Interviewer: How does a binder grip an exposed β-strand, where backbone groups need hydrogen-bond partners and the side chains mix grease with charge? That is the problem on this thiamine-binding protein from Bacteroidota.

The target sequence is: MKINAAIQLLPLKTNEDRYSVVDKAIDLINKSGLNYKVCPFETVVEGEPDAVYKLIQQIQIEILKNGCDELILNIKIHAANRDLTFQEKLEKY

The starting minibinder, of 85 residues, is: GRSRWVVVIADLGVFLEIIVDDDEITINIQTIARRDGAPPVNEPITITIVDDDDVYTFTFKDGDADYAIIFDARDGTLRVIRLDQ

Backbone model:
Amino acid sequence: MKINAAIQLLPLKTNEDRYSVVDKAIDLINKSGLNYKVCPFETVVEGEPDAVYKLIQQIQIEILKNGCDELILNIKIHAANRDLTFQEKLEKY
Amino acid sequence: GRSRWVVVIADLGVFLEIIVDDDEITINIQTIARRDGAPPVNEPITITIVDDDDVYTFTFKDGDADYAIIFDARDGTLRVIRLDQ
Repeated sequence: MKINAAIQLLPLKTNEDRYSVVDKAIDLINKSGLNYKVCPFETVVEGEPDAVYKLIQQIQIEILKNGCDELILNIKIHAANRDLTFQEKLEKY
Repeated sequence: GRSRWVVVIADLGVFLEIIVDDDEITINIQTIARRDGAPPVNEPITITIVDDDDVYTFTFKDGDADYAIIFDARDGTLRVIRLDQ
């Protein structure tokens, strides 16, 4: 069953511009092949649970290696006994 | 109905919130990760759905203090288990 996850990365200690660090995380999301949308406060992904959770772990690991020394990660997951898609949530707009 | 559970694991800097509304589940996780080795440590997040039953297992590990949170949405039970390692 596909889930949706909102991922917000807050770099706390970095020598780079903070938007540049967030862009590295968005690049990882893009390379994952999962469907995603970049929003003002977060990036929302859509995919199989294992793929989404592996992506979240990859973001933590890679951004701490090559972006910042400390970060906050906020994650919101929506799951149900059916596939959850962006189009279903946005269809009526 | 809507039901809500919150788990705070201060040793790991983990906040977990679970909201169940009918057959839909919302999970909120906040964690802090640091490069220089002080807790909390980034850990894999594992959610398992078994046989269309909404039983979730969350594991948070830092090598010193490992926790498992088992949430069964069918009866609204939540268990927090510290794993000695």

Designer: All structures and binding effects here are computed predictions, not measurements. The binder's third strand pairs with the target backbone from Asp69 to Ala79, with salt bridges near both ends. This design is our first running best.

Interviewer: Binder Ile27, in that strand, pairs with and rests against target Ile77. Would Ile27 to Tyr make binding worse or better?

Designer: Far worse, by prediction. No reliable bound arrangement emerges. The larger, hydroxyl-bearing ring probably fits poorly where a compact aliphatic group sits.

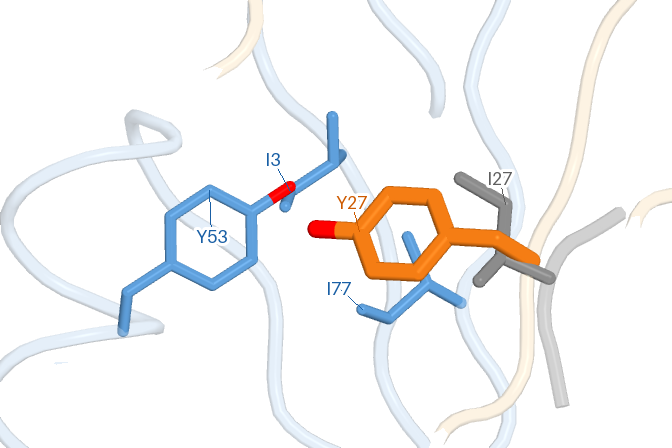
Binder Ile27 to Tyr is overlaid on the earlier pose, with the old side chain gray, the new one orange, and target Ile3, Tyr53 and Ile77 blue. In every panel, a dashed line is a polar contact in that particular model; some don't hold up in repeat predictions, and the text doesn't count them.

Interviewer: Binder Ile47, in the fourth strand, has no steady target contact. How does Ile47 to Val fare against the running best?

Designer: It is predicted to fare far worse, with no convincing complex. Valine is just one carbon smaller, which suggests that close packing here supports the binding face.

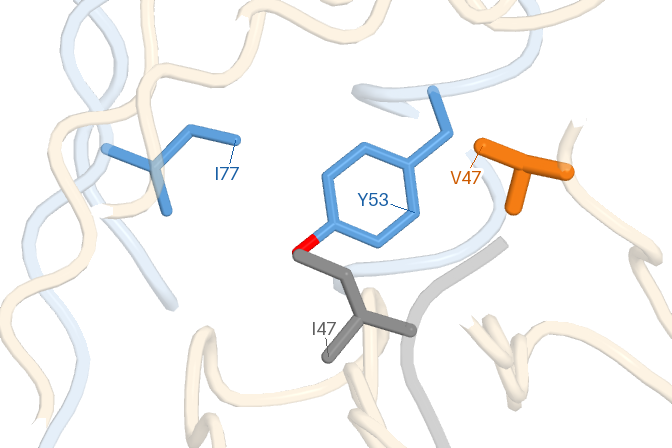
Binder Ile47 to Val, overlaid on the earlier pose, with target Tyr53 and Ile77.

Interviewer: Binder Asp52, in the same strand, also lacks a steady target partner. Should we expect improvement from Asp52 to Thr?

Designer: No, expect a steep decline and an uncertain placement. The replacement removes a negative charge, but the contacts don't explain the loss.

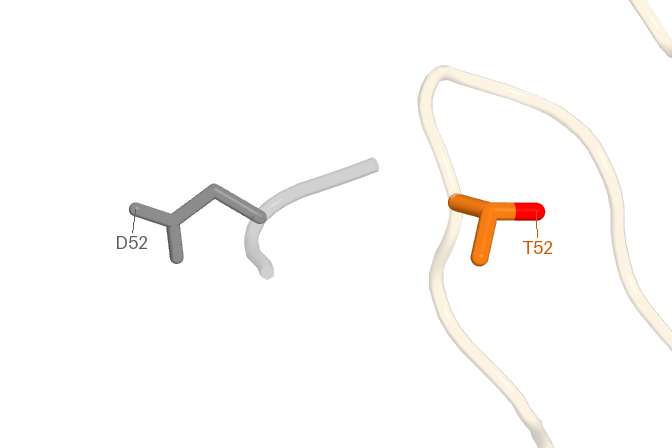
Binder Asp52 to Thr, overlaid on the earlier pose, with no target residue near enough to draw.

Interviewer: Binder Asp23, in a loop, grazes target Ala79, Ala80 and Asn81. True or false: Asp23 to Leu changes binding very little.

Designer: False; predicted binding deteriorates sharply, and the mutant has no clear docking position. A bulky hydrophobic group may suit the turn into the pairing strand poorly.

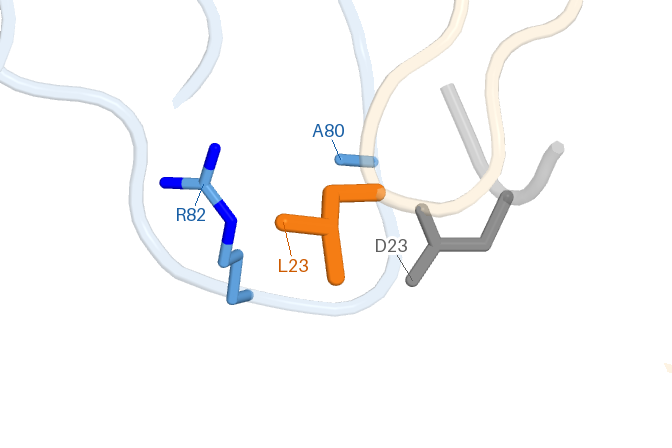
Binder Asp23 to Leu, overlaid on the earlier pose, with target Ala80 and Arg82.

Interviewer: Binder Thr26 lies against target Lys76, while binder Ile47 has no steady partner. Is Thr26 to Ile with Ile47 to Gln beneficial, detrimental or neutral?

Designer: Detrimental in the prediction, with no dependable pose. A polar amide at position 47 could disturb hydrophobic packing, but this mutant cannot separate the replacements.

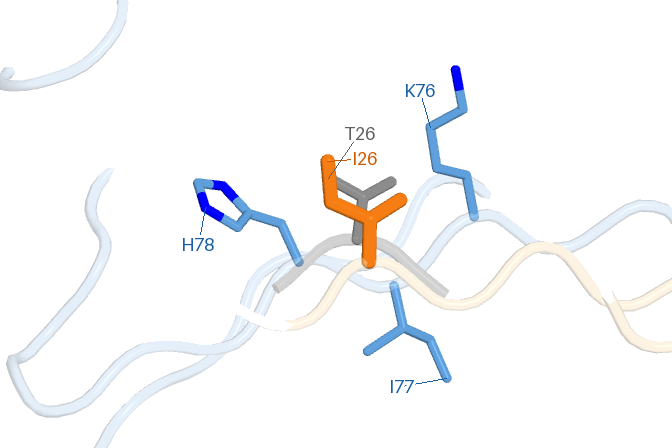
Binder Thr26 to Ile, with target Lys76, Ile77 and His78.

Interviewer: Binder Ile45 sits in a loop without lasting target contact. Claim: Ile45 to Glu makes a better binder. Agree or disagree?

Designer: Disagree; it is expected to bind far worse, and its placement is unresolved. No direct contact explains that, though a charge might unsettle the loop's own packing.

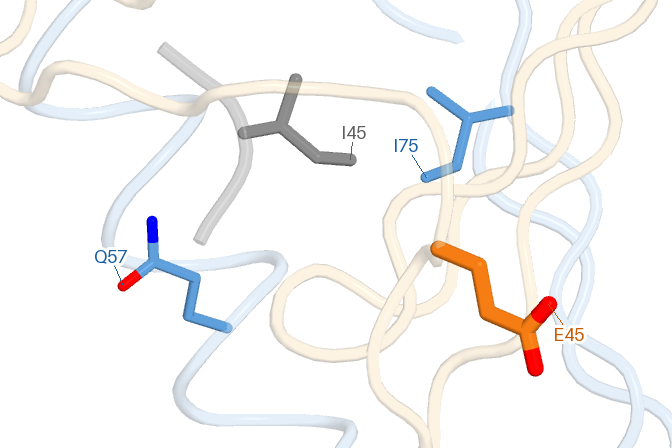
Binder Ile45 to Glu, overlaid on the earlier pose, with target Gln57 and Ile75.

Interviewer: In the pairing strand, binder Asn28 leans on target Lys76. Would Asn28 to Val be worse or better?

Designer: Neither, as modelled, so the running best stays. Valine still leans on Lys76. Either side chain can apparently lie along the lysine's hydrocarbon stem, so the amide seems dispensable.

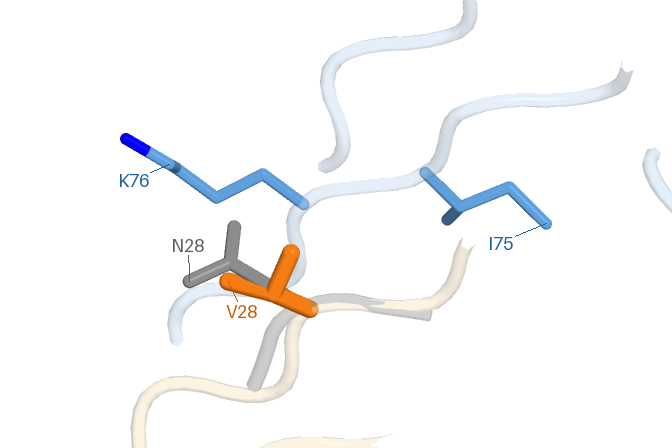
Binder Asn28 to Val, with target Ile75 and Lys76.

Interviewer: Now combine Asn28 to Val, beside target Lys76, with Glu43 to Asp, at a binder loop position without steady target contact. How does that fare?

Designer: About equally, by prediction, and neither replacement is kept. Val28 retains the Lys76 contact and Asp43 gains none. Binder Arg34 loses its salt bridge to target Glu70, hinting that this bridge is not essential.

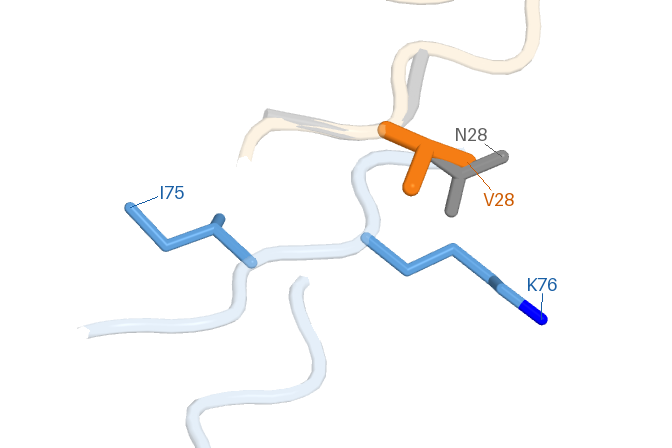
Binder Asn28 to Val in the double mutant, with target Ile75 and Lys76.

Interviewer: Binder Ile29 pairs backbone to backbone with target Ile75. If we introduce Ile29 to Ala, should the binder improve?

Designer: No, expect a large decline, with no trustworthy complex. Alanine has the same backbone groups, so isoleucine's bulk and preference for strands probably help hold them in place.

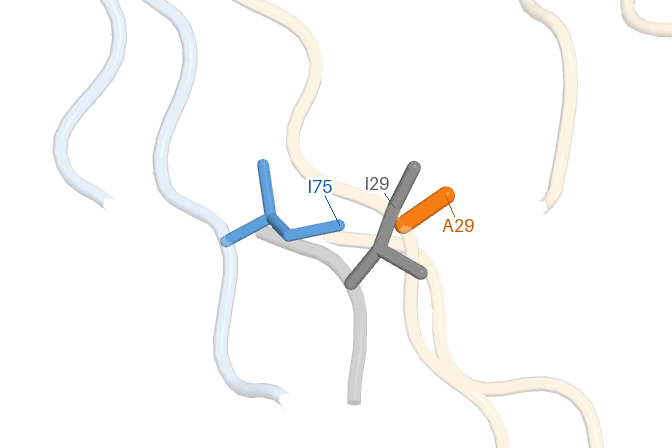
Binder Ile29 to Ala, overlaid on the earlier pose, with target Ile75.

Interviewer: Binder Pro44 is a loop residue with no persistent target contact. True or false: Pro44 to Arg makes little difference.

Designer: False; computed binding falls greatly, and docking becomes uncertain. Perhaps the loop needs proline's rigidity, or it has no room for a long, charged side chain.

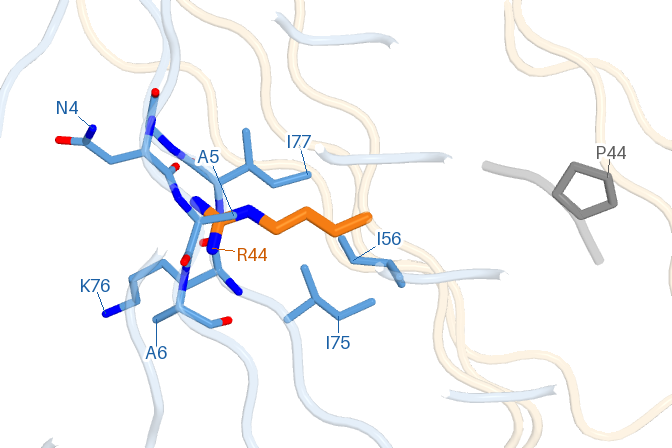
Binder Pro44 to Arg, overlaid on the earlier pose, with target residues including Asn4, Ile56, Ile75 and Ile77.

Interviewer: Binder Trp5 and Val80, in the first and seventh strands, have no steady hold on the target. Which label fits Trp5 to Thr with Val80 to Asn: beneficial, detrimental or neutral?

Designer: Strongly detrimental, as predicted, with no settled binding mode. Both replacements reduce hydrophobicity and may weaken the binder's fold, though neither can be blamed alone.

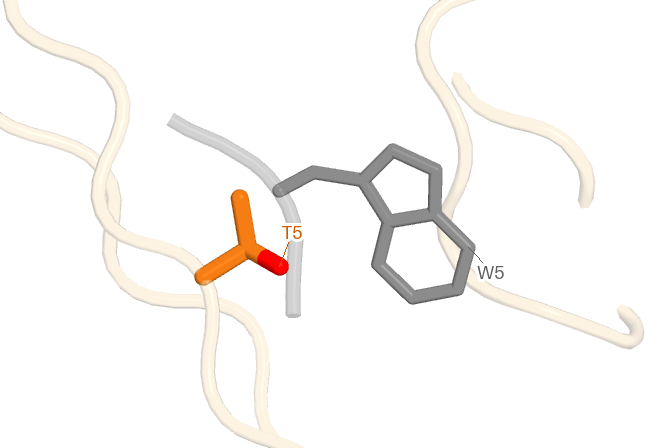
Binder Trp5 to Thr, overlaid on the earlier pose, with no target residue near enough to draw.

Interviewer: Binder Asp23 skims target Ala79 through Asn81, and binder Thr26 touches target Lys76. Claim: Asp23 to Gly with Thr26 to Ile beats the running best. Do you agree?

Designer: I agree; it is predicted to bind better and becomes the running best. Gly23 skims the same residues. Ile26 rests on target His78 rather than Lys76, while binder Glu24 stops packing against that histidine but keeps its hydrogen bond. Glycine may ease the turn, and isoleucine may cover the ring well, but the credit belongs to the pair.

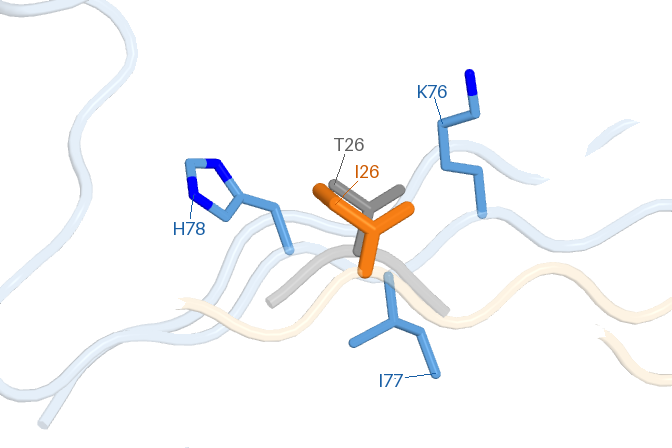
Binder Thr26 to Ile, with target Lys76, Ile77 and His78.

Interviewer: In this running best, binder Ile26 meets target His78, and binder Ile47 has a backbone hydrogen bond to target Gln60. Would Ile26 to Thr with Ile47 to Val be worse or better?

Designer: Far worse in the prediction, with no credible pose. Valine at 47 is already damaging alone in the starting design, so this does not isolate the value of Ile26.

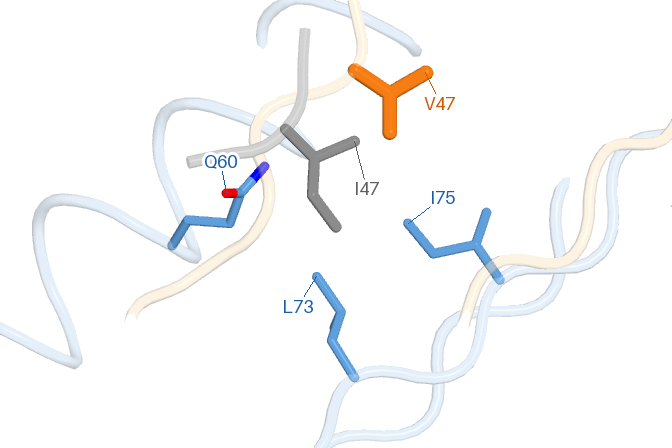
Binder Ile47 to Val, overlaid on the earlier pose, with target Gln60, Leu73 and Ile75.

Interviewer: How does binder Ile47 to Gln fare alone, given that backbone bond to target Gln60?

Designer: Much worse, as modelled, and the complex is poorly defined. Glutamine could offer the same backbone bond, so the likelier problem is a polar side chain where hydrophobic packing is needed.

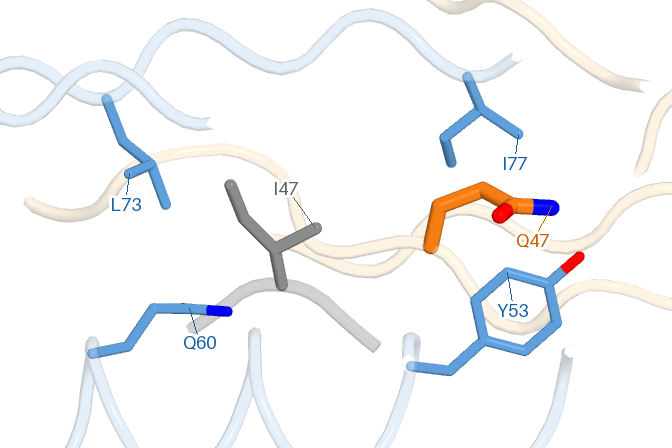
Binder Ile47 to Gln, overlaid on the earlier pose, with target Tyr53, Gln60, Leu73 and Ile77.

Interviewer: Binder Glu24 hydrogen-bonds to the target's His78, touches its Ala80 and forms a salt bridge with its Arg82. Binder Ile25 pairs with target Ala79. Should Glu24 to Asp with Ile25 to Gln improve things?

Designer: No, expect a severe decline, without a reliable placement. Aspartate keeps the charge but may not reach those partners, and glutamine gives up a branched, hydrophobic strand residue. Either or both could be responsible.

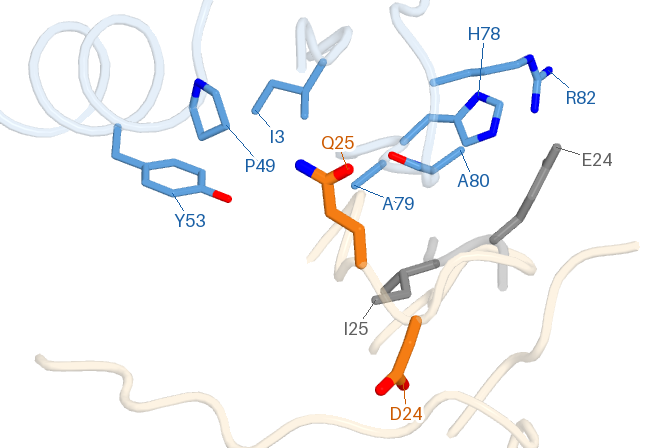
Binder Glu24 to Asp and Ile25 to Gln, overlaid on the earlier pose, with target residues including Tyr53, His78, Ala79 and Arg82.

Interviewer: Binder Thr46, in a loop, only brushes target Gln57 and Gln60. True or false: Thr46 to Ile changes binding very little.

Designer: False; predicted binding improves, and the replacement joins the running best. Ile46 settles against Gln60, and binder Thr48 now meets Gln57. The larger nonpolar group probably fits against the target helix, where even a glutamine offers methylene groups to cover.

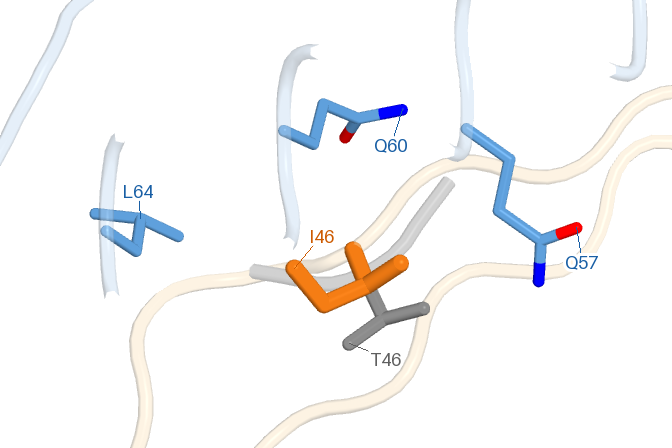
Binder Thr46 to Ile, with target Gln57, Gln60 and Leu64.

Interviewer: Binder Arg35, in the loop after the pairing strand, forms a salt bridge with target Asp69 in the starting design but has no steady contact in the running best. Is Arg35 to Ala beneficial, detrimental or neutral?

Designer: Beneficial by prediction, so it is carried forward. Ala35 nestles against target Leu64 and Asp69 and restores the backbone hydrogen bond with Asp69. Binder Ile46 also reaches target Ile61. A small side chain may let this loop sit closer than a long, mobile arginine does.

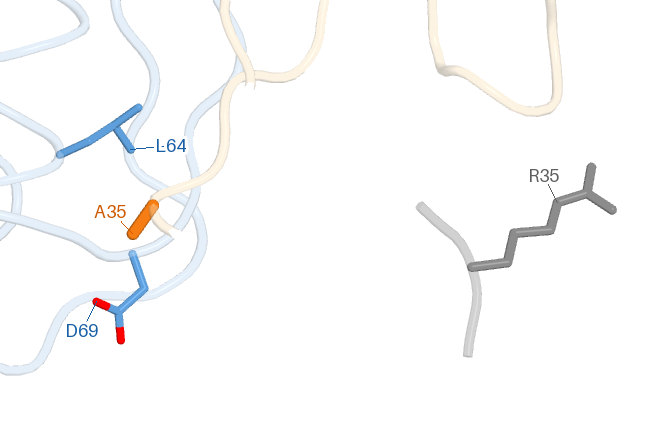
Binder Arg35 to Ala, with the old binder overlaid on the new pose, beside target Leu64 and Asp69.

Interviewer: Binder Ile47 still has its backbone bond to target Gln60. Claim: Ile47 to Leu gives a better binder than the running best. Agree or disagree?

Designer: Disagree; modelled binding is far worse, with no well-defined complex. Leucine matches isoleucine in size and greasiness but branches differently. Taken with valine and glutamine, that suggests this position depends on exact shape.

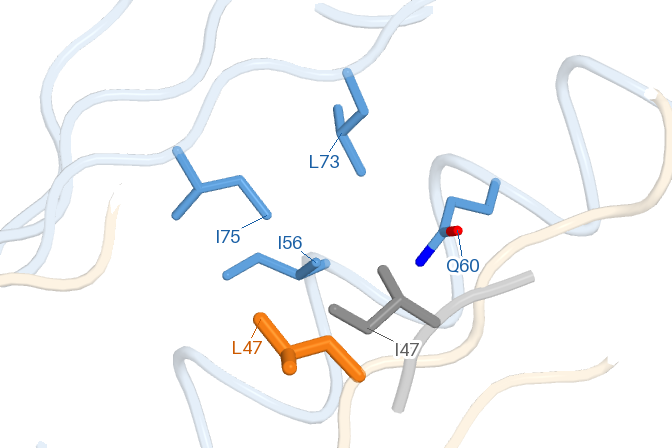
Binder Ile47 to Leu, overlaid on the earlier pose, with target Ile56, Gln60, Leu73 and Ile75.

Interviewer: Which design is best overall?

Designer: The one carrying Asp23 to Gly, Thr26 to Ile, Arg35 to Ala and Thr46 to Ile. It is predicted to bind far better than the start, with a confidently modelled interface.

Its sequence is: GRSRWVVVIADLGVFLEIIVDDGEIIINIQTIARADGAPPVNEPIIITIVDDDDVYTFTFKDGDADYAIIFDARDGTLRVIRLDQ

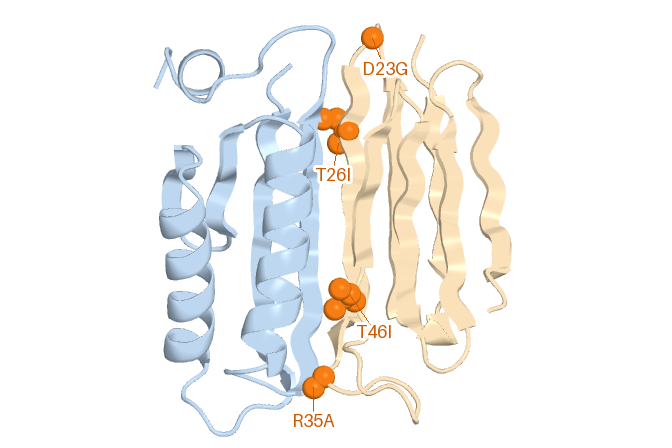
The whole final complex, with the target pale blue, the binder pale orange, and side chains that differ from the start as orange spheres.

Interviewer: What does this target want from a binder?

Designer: The predictions favor a well-supported pairing strand. Binder Ile25, Ile27, Ile29, Thr31, Ala33 and Ala35 bond to the backbone of target Ala79, Ile77, Ile75, Leu73, Leu71 and Asp69, respectively. Isoleucine is preferred over tyrosine at binder position 27 and over alanine at 29, while 28 accepts asparagine or valine. At one end, the favored design keeps Glu24 to reach target His78 and Arg82, and combines a flexible Gly23 with a hydrophobic Ile26. At the other, it has a small residue at 35.

They also favor a second contact surface along the target helix. Binder Ile46 supplies nonpolar bulk against target Gln60 and Ile61, binder Thr48 meets target Gln57, and binder Ile49 and Asp51 lie against target Tyr53. Binder position 47 does best as isoleucine, even against its closest chemical relatives.

The predictions argue against leucine at binder position 23, against the charged replacements at 44 and 45, and against stripping hydrophobic side chains that may support the fold. A residue with no steady target contact is not necessarily free to change.